# Nanobody design review: the McjB C-terminal domain

The surface covered by this nanobody ran from a group of helices across to neighbouring strands, with hydrophobic side chains through much of it and several arginines among them. It belonged to a protein containing the C-terminal domain of the microcin J25-processing protein McjB.

Target sequence: MSAQVTLDERALLPWWRRAVALCAVFAARLLVRLPPGRLRRVLTRVCRGARPAGAESAARAREAVVAVSLRCAGPYCLQRSVATALLCRLSGQWPDWCTGVRTEPFRAHAWVEAEGVPVGEDAAGLRGFRVLLRVSASGRRAG

Starting nanobody: QVQLQESGGGLVQPGGSLRLSCAASGTFFTLYVAGWYRQAPGKERELVASIIGEDRTNYAESVEGRFTISRDNVKNTLYLQMNSLKPEDTAMYYCRDGFRESWGQGTQVTVSS

A model of the two together, with the target as the first chain:
Amino acid sequence: MSAQVTLDERALLPWWRRAVALCAVFAARLLVRLPPGRLRRVLTRVCRGARPAGAESAARAREAVVAVSLRCAGPYCLQRSVATALLCRLSGQWPDWCTGVRTEPFRAHAWVEAEGVPVGEDAAGLRGFRVLLRVSASGRRAG
Amino acid sequence: QVQLQESGGGLVQPGGSLRLSCAASGTFFTLYVAGWYRQAPGKERELVASIIGEDRTNYAESVEGRFTISRDNVKNTLYLQMNSLKPEDTAMYYCRDGFRESWGQGTQVTVSS
């Protein structure tokens, strides 16, 4: 039984962590305006030199993003996923940034993965999604 | 704010053609994952054509060979070319960005003699 997960979920972010998360959210809002091919290229450059993010680090980044942004807490998965990856990058890490499509019902989604697992997503809810774009840290192979 | 505006519907005889347009205004995305749906009165909305990524397209069996989906990335516009129209194609047609859950007002297509 781990009380650390419970404490992390209840703790308020320090103001500097909130400020950094807001910067990532803002940068992500600008980046998602790019065409998908250019967005992929930019993210590929940004992740250069980063090490793969751990599951806990990626989860904390995602939690910070949704804590400071109503858009990212809601349906704006593309901005949320980019902001999460950018926030990880500021700590020298990069989760796998993914977009995918499901045919029934037809939907697109964007998320991050760490240690091969989607972060902050219902794993059953991602069933049927096929990855369209993936940006991984150097030395980690996209599947 | 993001808005999708469908246009190009109308009344056409069986065997005729129409081209539907969907302009994405105020969007932060190109229409990278997008599709056309239709809904006839009393029926559920159904996907008739989709475009995924650069050039991957998919069609419902009922329209394959007759409808063609395309995208103009410069104009940020999605098209549906509908040929050899049949009365059963009569429906309200909607376009949709795959990342979004909202629907526009659509454009009516009516095929009758």

All structures were computed, and every change in binding reflects a model's assessment of the interface rather than a measurement. Numbering is sequential along each chain and follows no antibody convention.

At the start, the binder's CDR1 placed F28, F29 and Y32 against target R29, L78 and P36, respectively. Binder V33, L47, S50 and I52 gathered around target F106. In CDR3, G98 made a backbone hydrogen bond with target A108, and E101 formed a salt bridge with target R107.

## Step 1: F99M

Consider F99M, which was predicted to worsen binding greatly. In CDR3, the binder's F99 had rested against target C77, A108 and H109. Methionine kept A108 and reached L78 but gave up the other two, and binder Y32 lost target L133. A flexible chain probably filled this site less well than a flat ring. The starting design remained the current lead.

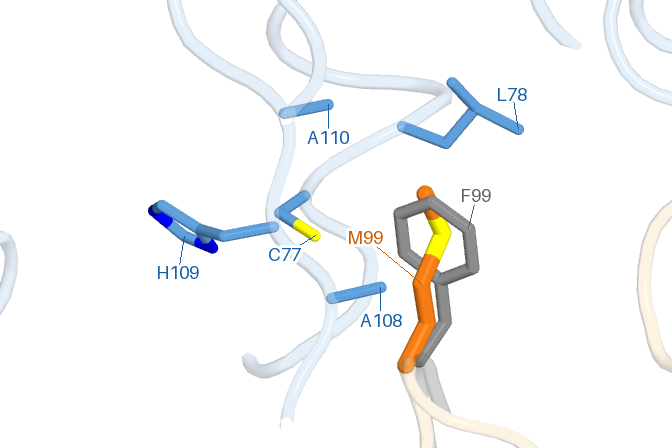
F99M beside target C77, L78, A108 and H109, with the old side chain in gray, the new one in orange and target residues in blue. These views use one predicted model apiece and draw its polar contacts as dashes; the text goes by what most predictions agree on, which may be fewer bonds.

## Step 2: F28D/A34V

The outcome of F28D/A34V was a less stable modelled complex. Both replacements lay in CDR1. Binder F28 had packed against target R29, whereas aspartate formed a salt bridge with target R71 and touched Y76. Binder position 34 only grazed target F106, as either alanine or valine. The salt bridge may not have repaid the loss of the ring, or valine may have crowded the nanobody itself, but the two effects could not be separated. Neither replacement was kept.

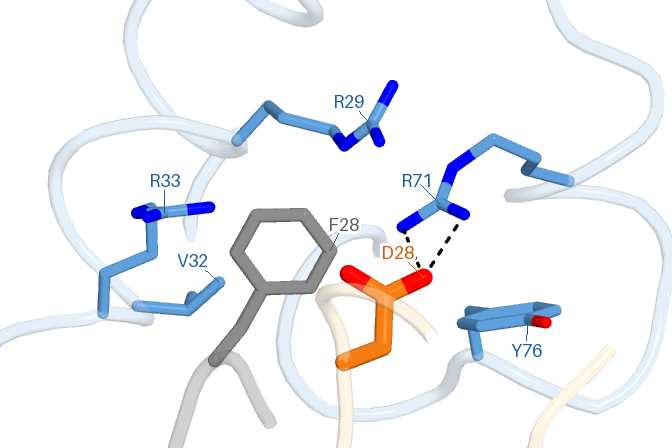
F28D with target R29, V32, R33, R71 and Y76.

## Step 3: F99Y

Taken on its own, F99Y appeared to favor binding in the prediction. Tyrosine preserved the ring's contacts with target C77, A108 and H109, added L78, and made a hydrogen bond to target T99. Elsewhere, binder F28 gained target Y76 and Q79, and binder N73 reached target P35. Tyrosine is phenylalanine with a hydroxyl at its tip, so it plausibly found a polar partner without sacrificing any packing. This variant became the current lead.

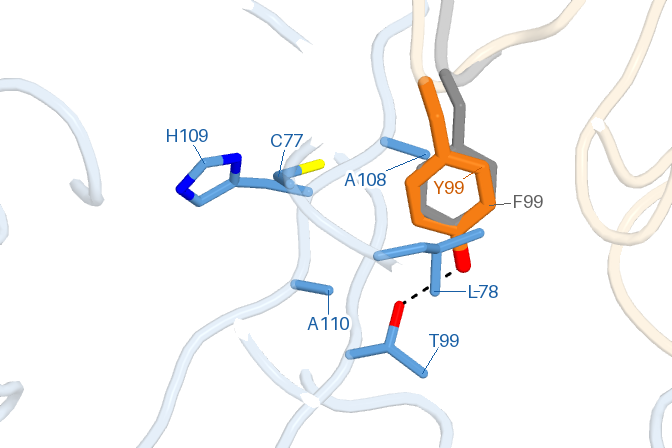
F99Y among target C77, L78, T99, A108 and H109.

## Step 4: F29Y

The predicted interaction between the target and the F29Y variant suffered badly. In the current lead, this CDR1 phenylalanine only brushed target V32 and R33, yet with tyrosine the nanobody could not be placed reliably. Such light contacts did not explain so large a loss. The hydroxyl may have disturbed the shape of the loop, and the replacement was dropped.

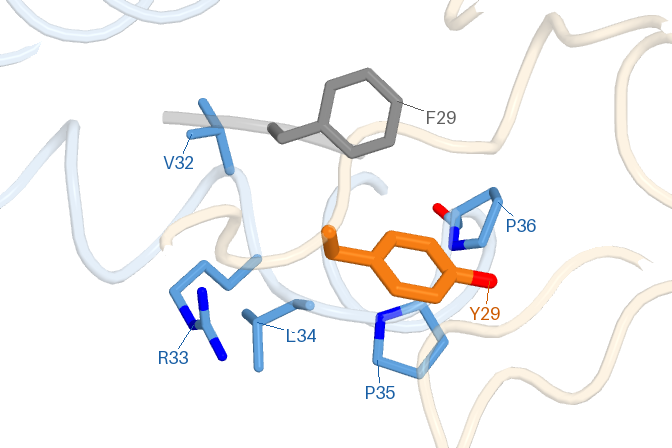
F29Y, laid onto the earlier design's pose, near target V32, R33, L34, P35 and P36.

## Step 5: Y32W

When Y32W was introduced into the binder, predicted binding stayed about the same. The CDR1 tyrosine had lain against target P36 and L133, and the larger tryptophan added T99 and L132. Meanwhile, binder F28 picked up target R33 but lost R29, Y76 and Q79. Gains in one part of the loop may have been offset in another. The current lead kept Y32.

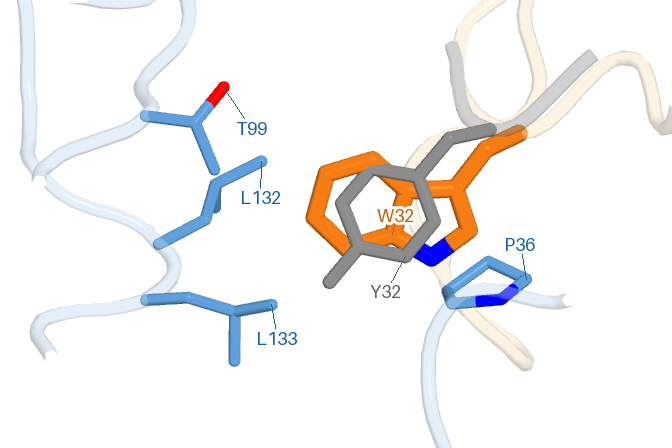
Y32W with target P36, T99, L132 and L133.

## Step 6: I52Y

Consider I52Y, which left computed binding much as it was. In CDR2, isoleucine had contacted target V101, F106 and L132, while tyrosine held only V101 and L132. Binder F28 also lost target R29 and Q79, and binder N73 lost target P35. The thinner contacts did not account for the level result, and the replacement was not carried forward.

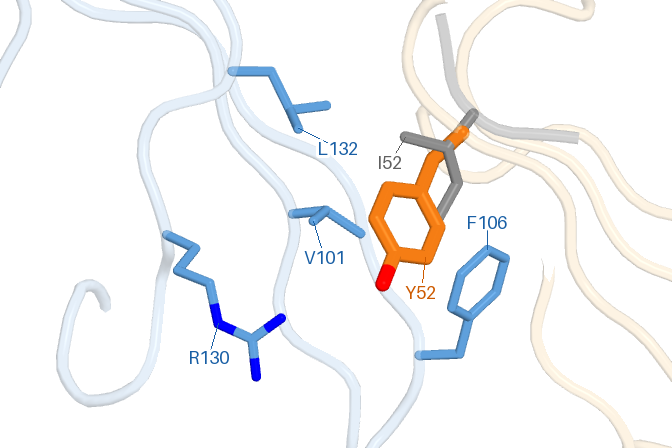
I52Y beside target V101, F106, R130 and L132.

## Step 7: Y99R

The outcome of Y99R was a severely destabilized complex in the prediction. Binder Y99 had packed among target C77, L78, A108 and H109 while bonding to T99, but the arginine variant had no dependable binding geometry. Although arginine can donate hydrogen bonds, its charge and flexibility probably suited this fairly nonpolar site poorly. Tyrosine stayed.

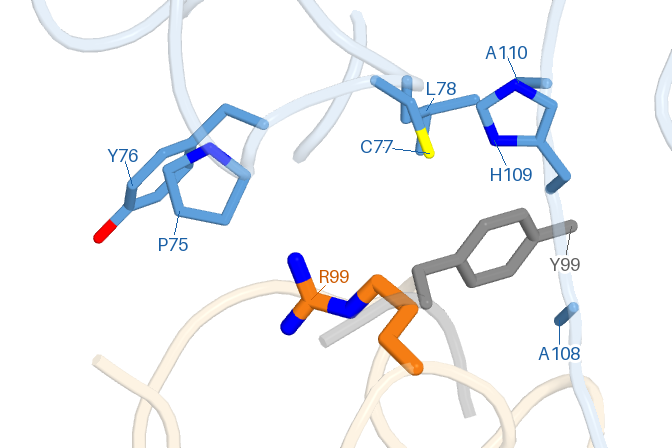
Y99R with target P75, Y76, C77, L78, A108 and H109.

## Step 8: T27D/Y99N

Taken as a pair, T27D/Y99N appeared to disfavor modelled binding strongly. In CDR1, T27 had touched target R29 and hydrogen-bonded to it, whereas aspartate merely skimmed target V32 and L78. Asparagine at binder position 99 traded the tyrosine's contacts for faint ones with target F106, R107 and A108.

The nanobody also shifted. Its F29 moved onto target C77, L78 and T99, and its F28 left target R29, Y76 and Q79. One reading was that another ring had moved toward the site vacated by tyrosine, though either replacement could have contributed to the loss. Both were discarded.

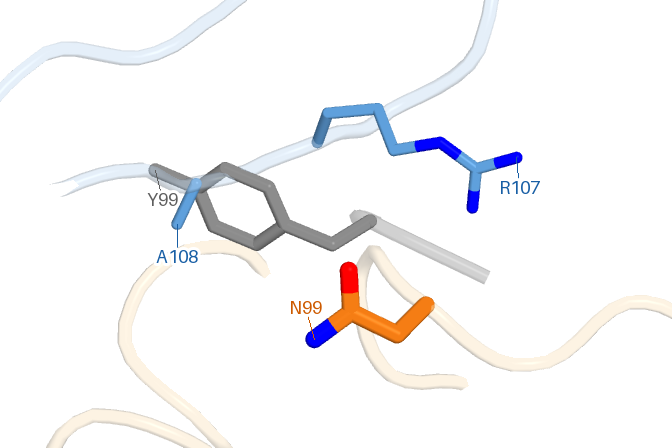
Y99N near target R107 and A108, with the old binder laid onto the variant's pose.

## Step 9: G53F

The predicted interaction between the target and the G53F variant benefited. This CDR2 glycine had made no consistent contact, while phenylalanine reached target P36, T99, L132 and L133. Binder Y32 gave up target L133 but gained L34 and P35, including a hydrogen bond to the L34 backbone. Binder F28 lost target Y76 and Q79.

The new ring probably helped by covering a largely hydrophobic patch that glycine could not reach, and it may have nudged binder Y32 toward its new partners. The current lead now carried G53F/F99Y.

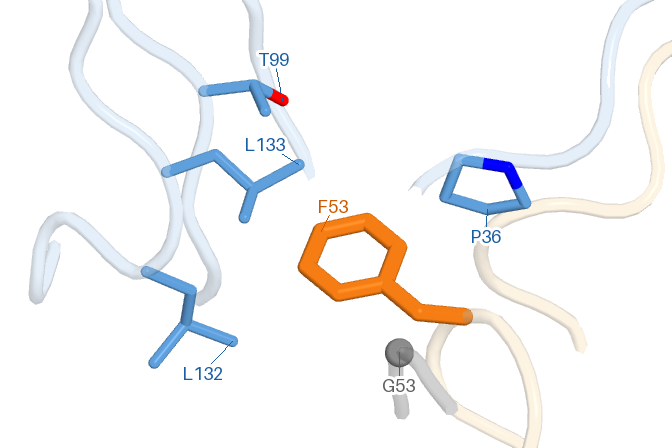
G53F with target P36, T99, L132 and L133.

## Step 10: Y32W/R100I

When Y32W/R100I was introduced, predicted binding improved. Binder Y32 had hydrogen-bonded to the backbone of target V32 and L34 and packed against L34, P35, P36, L39 and L78. Tryptophan retained the L34 bond and the packing with P36, L39 and L78. In CDR3, R100 had both touched and hydrogen-bonded to target Y76. Isoleucine lost that bond but lay against P75 as well as Y76, two rings suited to a nonpolar neighbour. Binder F28 gained target R71 and Y76, and binder E101 gained packing against target R107.

Y32W had been neutral in step 5, but that was before binder F53 changed its surroundings, so the gain could not be assigned to R100I alone. Both replacements joined the current lead.

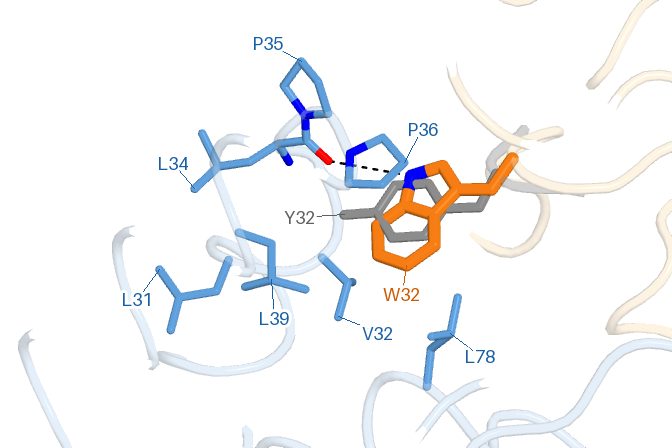
Y32W among target V32, L34, P35, P36, L39 and L78.

## Step 11: F53I/Y99H

Consider F53I/Y99H, which was predicted to worsen binding sharply. Binder F53 had covered target P36, L132 and L133, and binder Y99 had occupied the site beside target C77 and H109. With both replaced, no trustworthy arrangement of the complex emerged. Isoleucine and histidine are shorter than the residues they replaced and may have fallen short of those partners, though their separate costs were unknown. The current lead was unchanged.

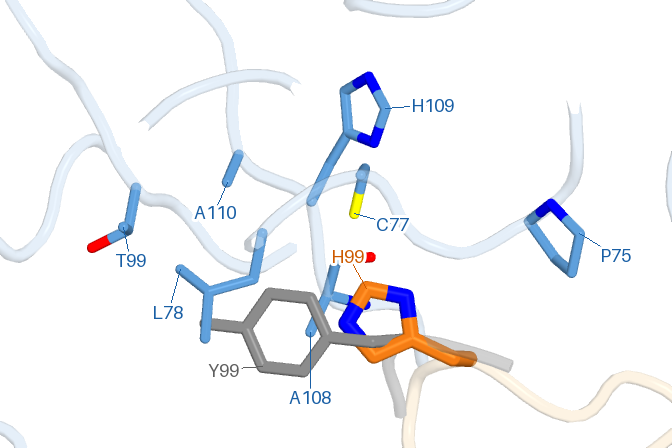
Y99H with target C77, L78, T99, A108 and H109.

## Step 12: F53W/Y99V

The outcome of F53W/Y99V was a much less stable computed complex. Tryptophan at binder position 53 kept target P36 and L133 and exchanged L132 for R40. Valine at binder position 99 scarcely reached target P75 and A108, and the bond to target T99 was gone. Binder T30 lost target L78, binder W32 lost its bond to target L34, and binder I52 swapped target V101 for L132. The underfilled tyrosine site seemed the likelier cause, but neither replacement was tested alone, and neither was kept.

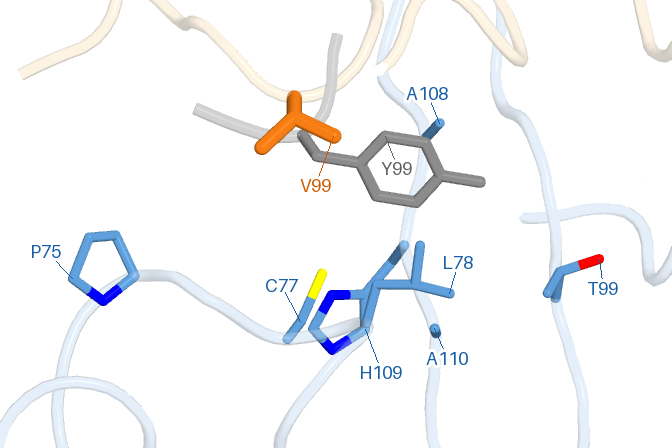
Y99V beside target P75, C77, L78, T99, A108 and H109.

## Step 13: I52F

Taken on its own, I52F appeared to disfavor predicted binding. Phenylalanine met target V101 and F106, just as isoleucine had. Binder F53 gained target T99, while binder I100 lost target P75. These small differences did not clearly explain the decline, although the extra bulk had found no new partner. The current lead kept I52.

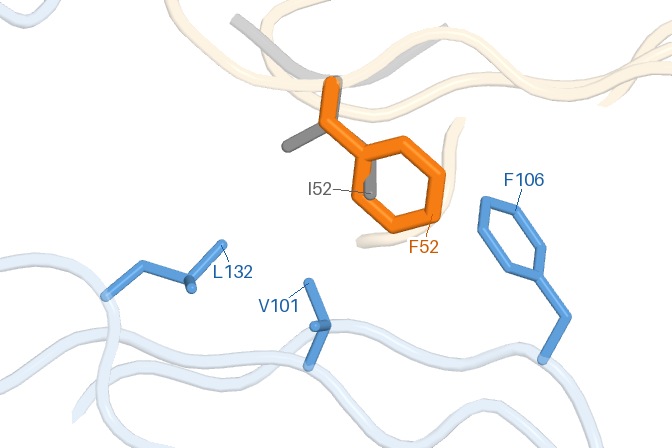
I52F with target V101, F106 and L132.

## Step 14: V33M

The modelled interaction between the target and the V33M variant suffered. In CDR1, valine had fitted against target V101, F106 and A108. Methionine extended to target G100 and L132 but let go of F106. Reaching more residues did not help, perhaps because a compact, branched side chain fitted here with less strain than a long, flexible one. Valine was retained.

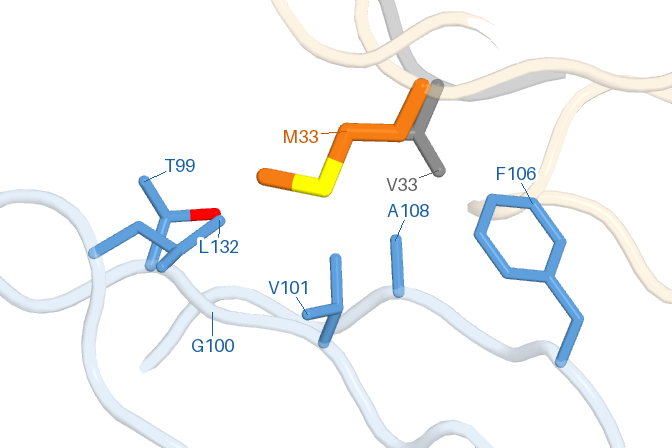
V33M among target G100, V101, F106, A108 and L132.

## Step 15: T27S

When T27S was introduced, binding was expected to stay about the same. Serine preserved the threonine's hydrogen bond to target R29 and added contact with target R33. Both side chains carry a hydroxyl, and threonine's extra methyl group appeared to matter little. The current lead kept T27.

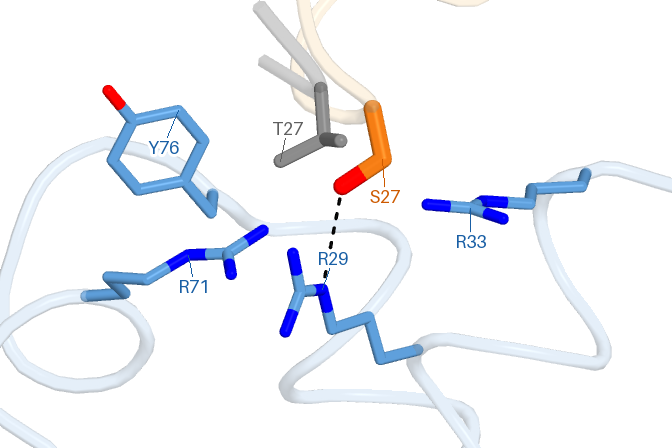
T27S with target R29, R33, R71 and Y76.

## Step 16: V33W

Consider V33W, which greatly worsened predicted binding. Tryptophan touched the same target residues as valine: V101, F106 and A108. However, binder I52 lost target V101 and F106, and binder F28 lost target R71. The large ring probably crowded its CDR2 neighbour off the surface. Together with the methionine result, this suggested limited room at binder position 33, and the replacement was rejected.

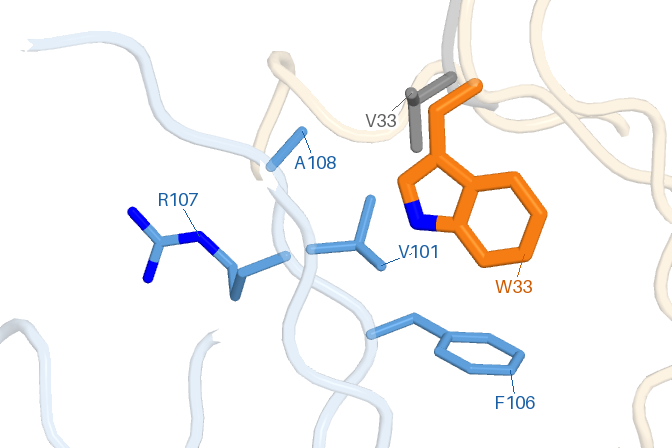
V33W beside target V101, F106, R107 and A108.

## The resulting design: Y32W/G53F/F99Y/R100I

The best design was the one reached in step 10. It was predicted to bind far better than the starting nanobody, and its interface was modelled with confidence.

Final nanobody: QVQLQESGGGLVQPGGSLRLSCAASGTFFTLWVAGWYRQAPGKERELVASIIFEDRTNYAESVEGRFTISRDNVKNTLYLQMNSLKPEDTAMYYCRDGYIESWGQGTQVTVSS

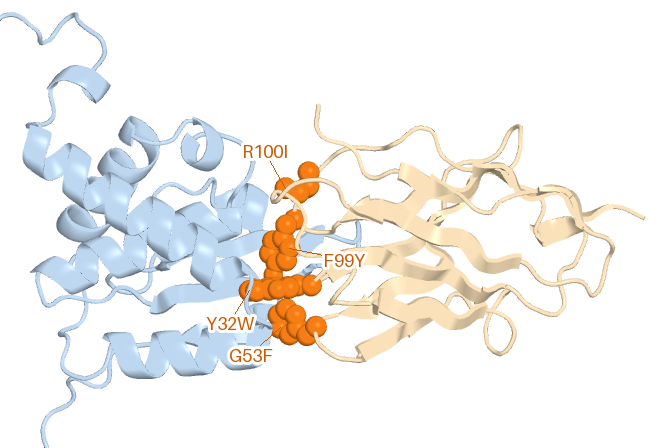
The whole complex, with the target in pale blue, the binder in pale orange and the Y32W/G53F/F99Y/R100I side chains as orange spheres.

## What this target wants from a binder

The predictions favored tyrosine at binder position 99, with its ring against target C77, L78, A108 and H109 and a hydrogen bond to T99. They also favored phenylalanine at binder position 53, over target P36, L132 and L133. Binder W32 and I100 were favored as a pair, the first against target P36, L39 and L78 and the second against target P75 and Y76.

Around target V101 and F106, the predictions favored keeping the binder's compact, branched V33 and I52, although tyrosine was tolerated at 52. The best design also retained binder F28 and F29, a small hydroxyl side chain at 27 facing target R29, the G98 backbone bond to target A108 and the E101 salt bridge to target R107. The last two were never varied. Nor were binder R56 and R96, which sat near like charges on target R130 and R107.

The predictions argued against methionine or tryptophan at binder position 33, phenylalanine at 52 and tyrosine at 29. Most consistently, they argued against removing the six-membered aromatic ring at 99, since every variant without it fared far worse, whether that replacement came alone or with another.